# Minibinder design against a MarR family regulator

The target is a MarR family transcriptional regulator from Pseudomonadota.

Target sequence: MVSTNMPPYRVSLAGLLLAAREAVMAPIRPCLRDAGVTDQQWRVLRALSDEGALDLGSLAAHALLHPPSATRIIKDMADRGLIQRAVDPANKRRIILQLTEAGEDLVHDASPQIIDVLDSYAADLGTARLAALRRELQALIDIIGKEEARRN

Starting binder: SFEARVQRYADYYIRKDPALREIIERYAEEQREKARSLSPEEQRQLAAEVGKRFYREYKRLRREREAAAQ

All structures here are predictions, and the binding outcomes are computed from their interfaces rather than measured.

## 1. Binder positions 8, 13 and 55

Changing arginine 8 to methionine, tyrosine 13 to histidine and tyrosine 55 to phenylalanine gives a mutant predicted to bind worse than the starting design, which remains the incumbent. Originally, Arg8 forms a salt bridge with target Asp119, while Tyr13 and Tyr55 hydrogen-bond to target His108 and Asp105, respectively. The mutant cannot be placed reliably, and no single edit can be blamed.

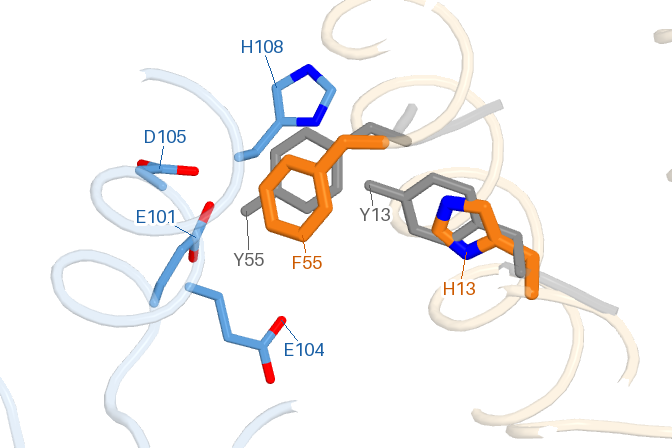
Tyrosine 55 to phenylalanine and tyrosine 13 to histidine, overlaid on the earlier pose near Glu104, Asp105 and His108, with old side chains gray, new ones orange and target residues blue. Throughout, dashed lines are the polar contacts of just the one model drawn; some don't hold up in repeat predictions, and the text doesn't count them.

## 2. Binder position 5

With arginine 5 changed to glutamate, the binder is predicted to bind worse. Arg5, on its first helix, pairs with target Asp116. No dependable pose emerges, plausibly because like charges now meet.

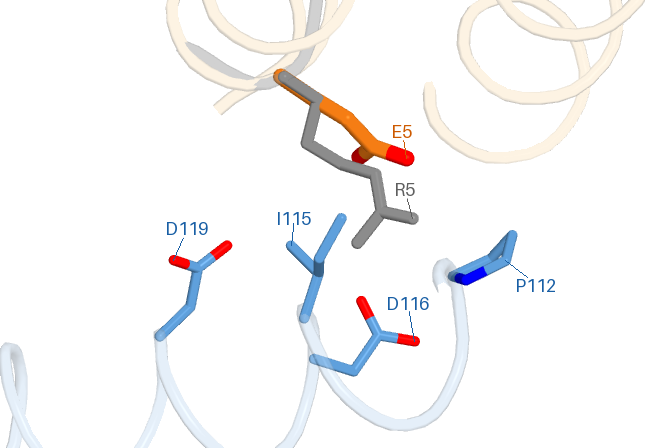
Arginine 5 to glutamate, overlaid on the earlier pose near target Asp116 and Asp119.

## 3. Binder position 13

Tyrosine 13 to glutamate is also predicted to bind worse, and its placement is uncertain. Glutamate may be too short to replace the tyrosine's hydrogen bond to target His108, and it brings negative charge toward an acidic surface.

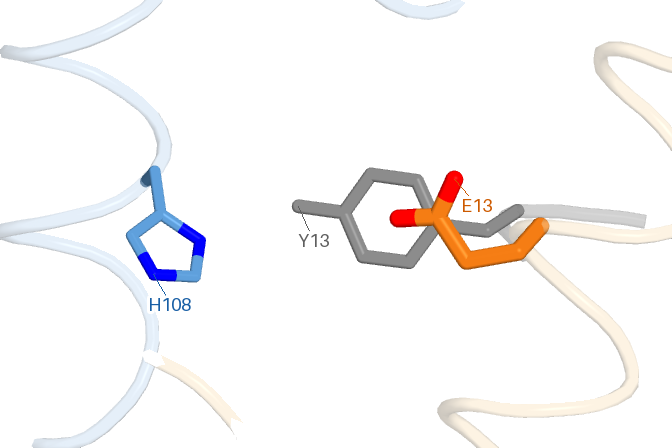
Tyrosine 13 to glutamate, overlaid on the earlier pose beside target His108.

## 4. Binder position 59

Editing lysine 59 to asparagine worsens predicted binding. From the binder's third helix, Lys59 makes salt bridges with target Glu101 and Asp105. Short, neutral asparagine can form neither, which may explain why no convincing complex appears.

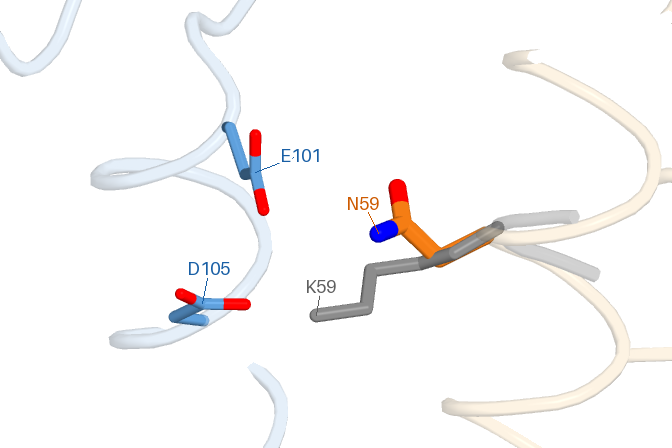
Lysine 59 to asparagine, with target Glu101 and Asp105.

## 5. Binder positions 44, 52 and 59

This mutant combines arginine 44 to valine, lysine 52 to isoleucine and lysine 59 to glutamate, and is predicted to bind worse. Arg44 and Lys52 only graze target Asp116 and His108, so the charge reversal at 59 is the likeliest cause. It is not isolated, however, and the new pose is unreliable.

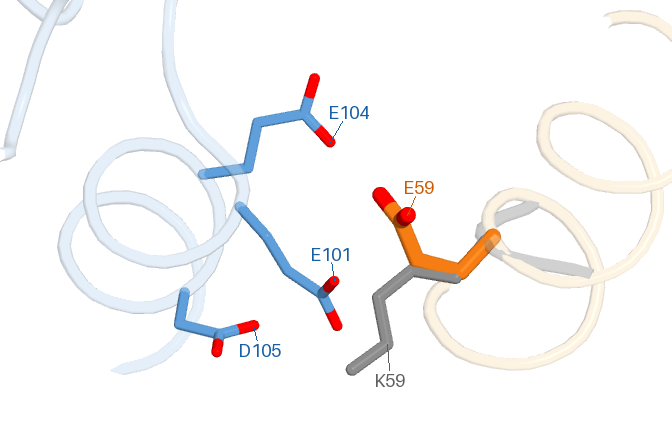
Lysine 59 to glutamate, overlaid on the earlier pose near target Glu101, Glu104 and Asp105.

## 6. Binder position 55

Tyrosine 55 to histidine is predicted to bind far better, and this mutant becomes the incumbent. His55 still packs against target Glu104 and His108 and hydrogen-bonds to Asp105, though it gives up the tyrosine's packing and backbone bond there.

Binder Lys16 gains a salt bridge to target Glu104, and binder Tyr58 and Arg63 now rest against target Glu104 and Glu101, respectively. Binder Lys59 loses its bridge to Glu101. The smaller polar ring may let its neighbours settle closer.

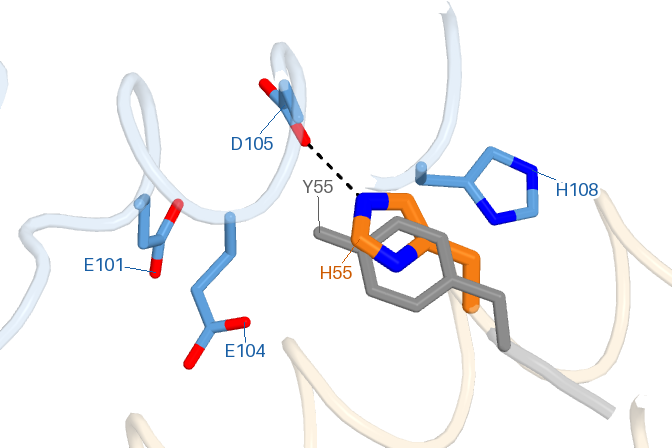
Tyrosine 55 to histidine, with target Glu104, Asp105 and His108.

## 7. Binder position 62

Replacing arginine 62 with leucine yields a mutant predicted to bind worse than the new incumbent. Arg62 donates a hydrogen bond to the backbone of target Leu99 and pairs with Glu104. Nonpolar leucine can do neither and makes no lasting contact.

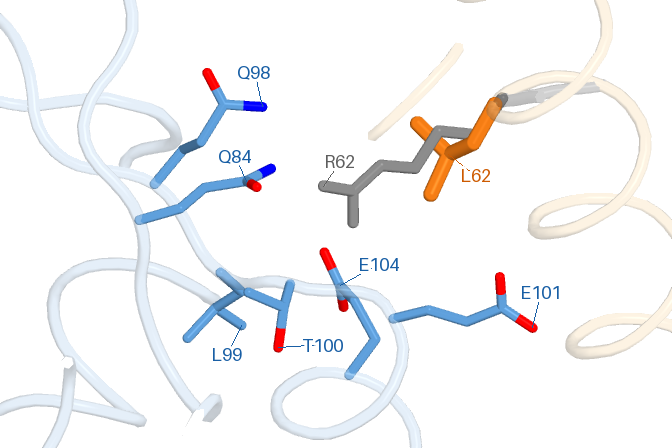
Arginine 62 to leucine, with target Leu99, Glu101 and Glu104.

## 8. Binder position 16

After the edit of lysine 16 to glutamine, the binder is predicted to bind far worse. Lys16 links the backbone of target Ser49 with the carboxylate of Glu104. Glutamine can hydrogen-bond, but the pose becomes uncertain, suggesting that charge or reach matters.

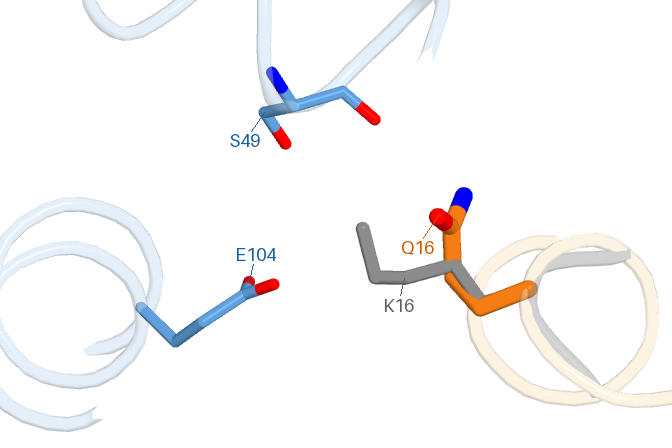
Lysine 16 to glutamine, overlaid on the earlier pose near target Ser49 and Glu104.

## 9. Binder positions 5, 9 and 63

Together, arginine 5 to glutamate, tyrosine 9 to phenylalanine and arginine 63 to glutamate make predicted binding far worse. The arginines pair with target Asp116 and Glu101, while Tyr9 brushes His108 and Pro112. Repulsion could explain the lack of a credible pose, but only the edit at 5 has been tested alone.

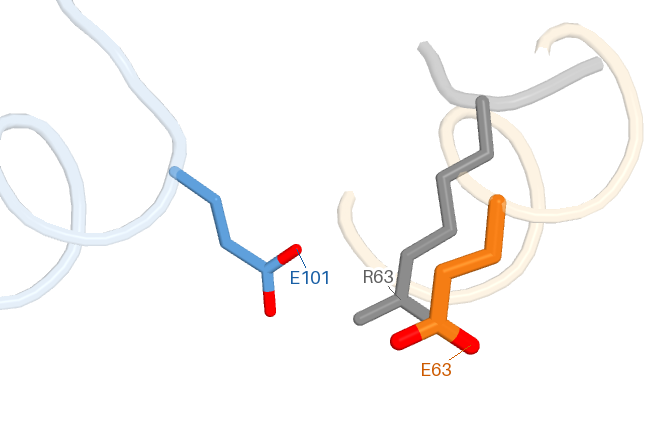
Arginine 63 to glutamate, beside target Glu101.

## 10. Binder position 62

Arginine 62 to serine is predicted to bind far worse. Serine is uncharged and probably too short to reach target Leu99 or Glu104. Unlike the leucine mutant, this one has no trustworthy placement.

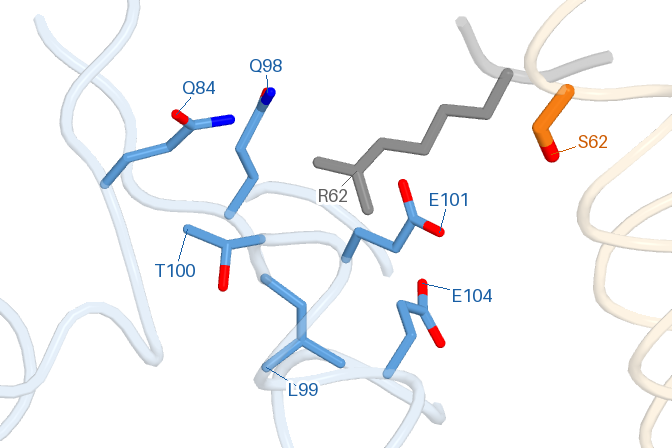
Arginine 62 to serine, with target Leu99, Glu101 and Glu104.

## 11. Binder position 62

The mutant with arginine 62 changed to lysine is predicted to bind worse. Lysine preserves both bonds, to target Leu99 and Glu104, and binder Arg15 adds packing against target Asp50, so the contacts do not explain the drop. Arginine's broad guanidinium group may span the two partners more comfortably.

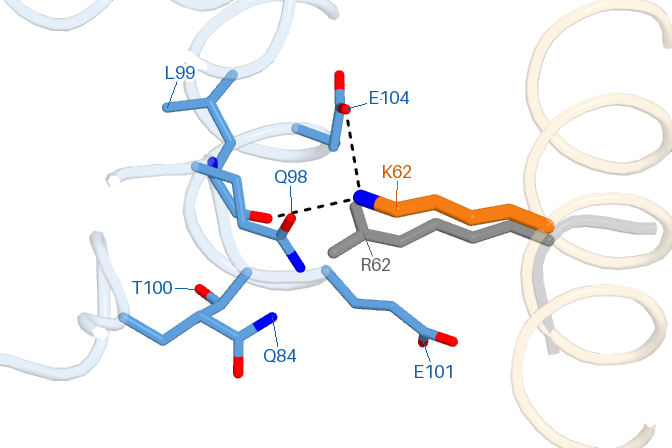
Arginine 62 to lysine, with target Leu99, Glu101 and Glu104.

## 12. Binder position 12

Tyrosine 12 to isoleucine is predicted to bind better and is carried forward. The tyrosine's hydrogen bond to target Ser49 disappears, and Ile12 makes no persistent contact. However, binder Lys16, one helical turn away, adds a hydrogen bond to Ser49, perhaps using room vacated by the ring.

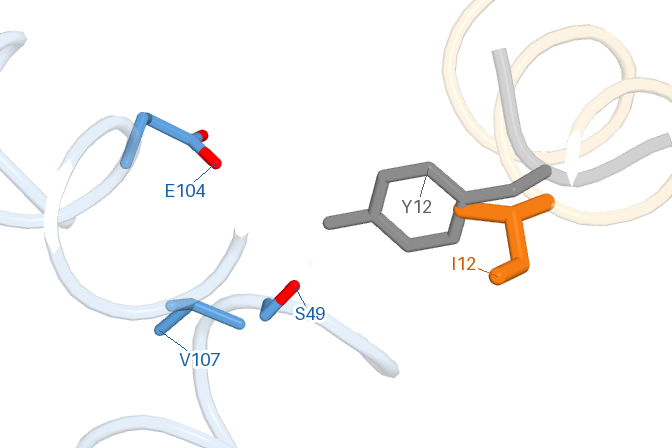
Tyrosine 12 to isoleucine, with target Ser49, Glu104 and Val107.

## 13. Binder positions 13, 16 and 59

Combining tyrosine 13 to lysine, lysine 16 to glutamate and lysine 59 to arginine gives a mutant predicted to bind far worse, with no reliable pose. The original residues engage target His108, Ser49 with Glu104, and Glu101 with Asp105, respectively. Reversing the charge at 16 is suspect given the glutamine result, but the effects cannot be separated.

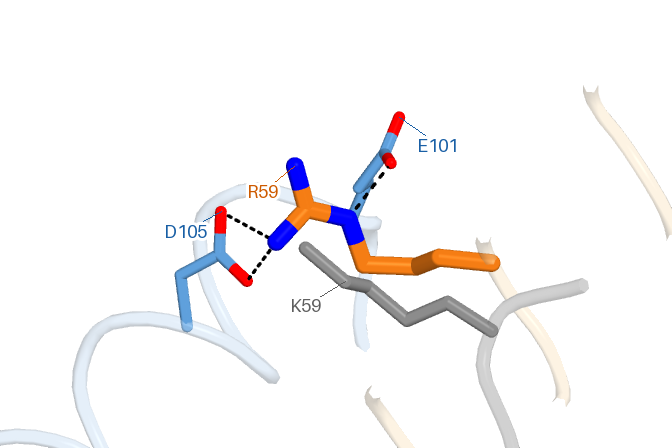
Lysine 59 to arginine, with target Glu101 and Asp105.

## 14. Binder position 58

Changing tyrosine 58 to leucine leaves the binder predicted to bind far worse. Tyr58 both lies against target Glu104 and hydrogen-bonds to it. Leucine lacks the ring and the hydroxyl, and either loss might underlie the uncertain placement.

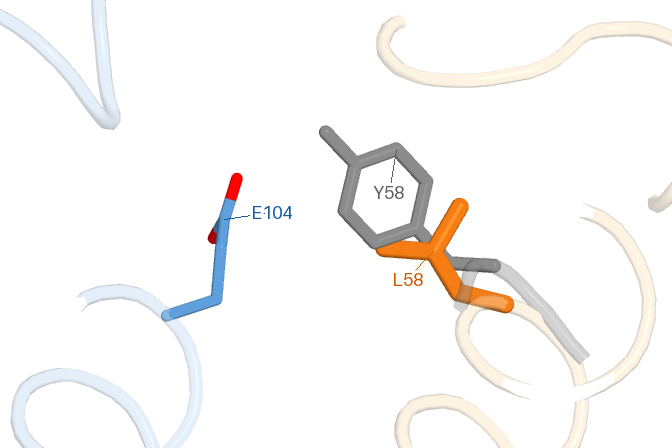
Tyrosine 58 to leucine, beside target Glu104.

## 15. Binder positions 27, 48 and 56

With tyrosine 27 to histidine, alanine 48 to asparagine and arginine 56 to leucine, the mutant is predicted to bind better and becomes the incumbent. None of the old residues holds a steady contact, and among the new ones only Asn48 does, against target Pro112. Binder Arg5 gains a hydrogen bond to the Pro112 backbone, packing against Ile115 and a salt bridge to Asp119. This end of the interface seems better seated, though no individual edit can take the credit.

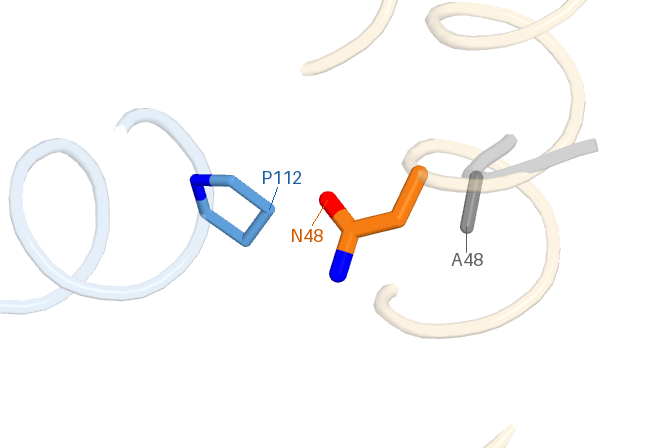
Alanine 48 to asparagine, beside target Pro112.

## 16. Binder position 44

Arginine 44 to lysine is predicted to bind about as well as the incumbent and is not kept. Lys44 turns a glancing contact with target Asp116 into packing and a salt bridge, while binder Arg15 switches from target Glu51 to Asp50. The added bridge may be too exposed to water to contribute much.

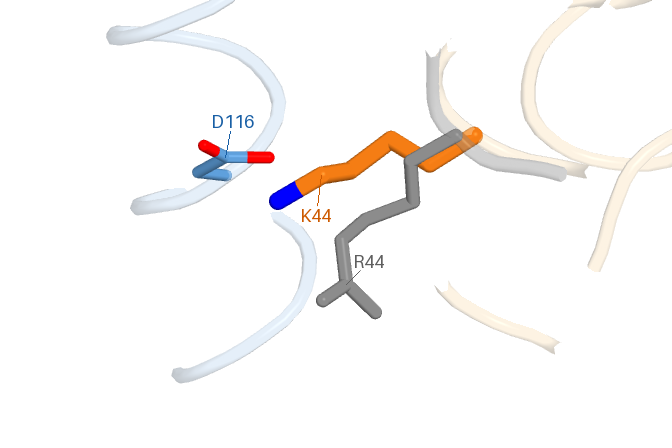
Arginine 44 to lysine, beside target Asp116.

## The resulting design

The best design is mutant 15, carrying Ile12, His27, Asn48, His55 and Leu56. It has a confidently modelled interface and is predicted to bind far better than the start.

Final binder: SFEARVQRYADIYIRKDPALREIIERHAEEQREKARSLSPEEQRQLANEVGKRFHLEYKRLRREREAAAQ

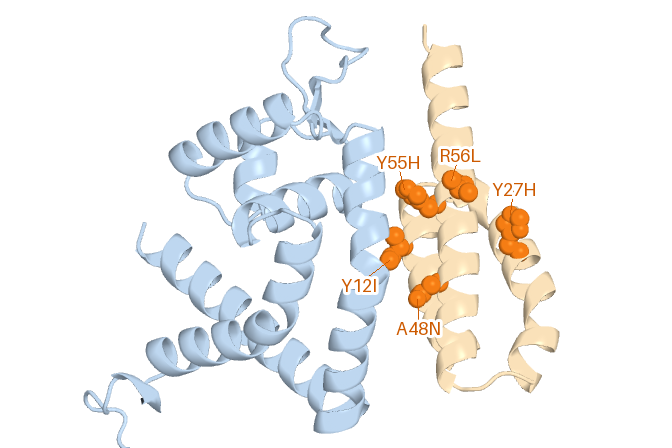
The final complex, with the target pale blue, the binder pale orange and the changed side chains as orange spheres.

## What this target wants

The predictions favor long, positive side chains facing the target's acidic helix. Binder Arg5 and Arg8 cover target Asp116 and Asp119, while binder Lys59 and Arg63 meet target Asp105 and Glu101. Target Glu104 is a hub, held by binder Lys16, Tyr58 and Arg62, and every substitution tested alone at those positions weakens predicted binding, even lysine at 62.

Around target His108, the modelled interface uses rings: binder Tyr9, Tyr13 and His55. Histidine at 55 and isoleucine at 12 are each favored over tyrosine, apparently by helping neighbours engage. Binder Asn48 is supported only together with His27 and Leu56.

The predictions argue against acidic residues at binder positions 5 and 13, neutral replacements at 16, 59 and 62, and leucine at 58. They also caution against assuming that an extra salt bridge means a better design.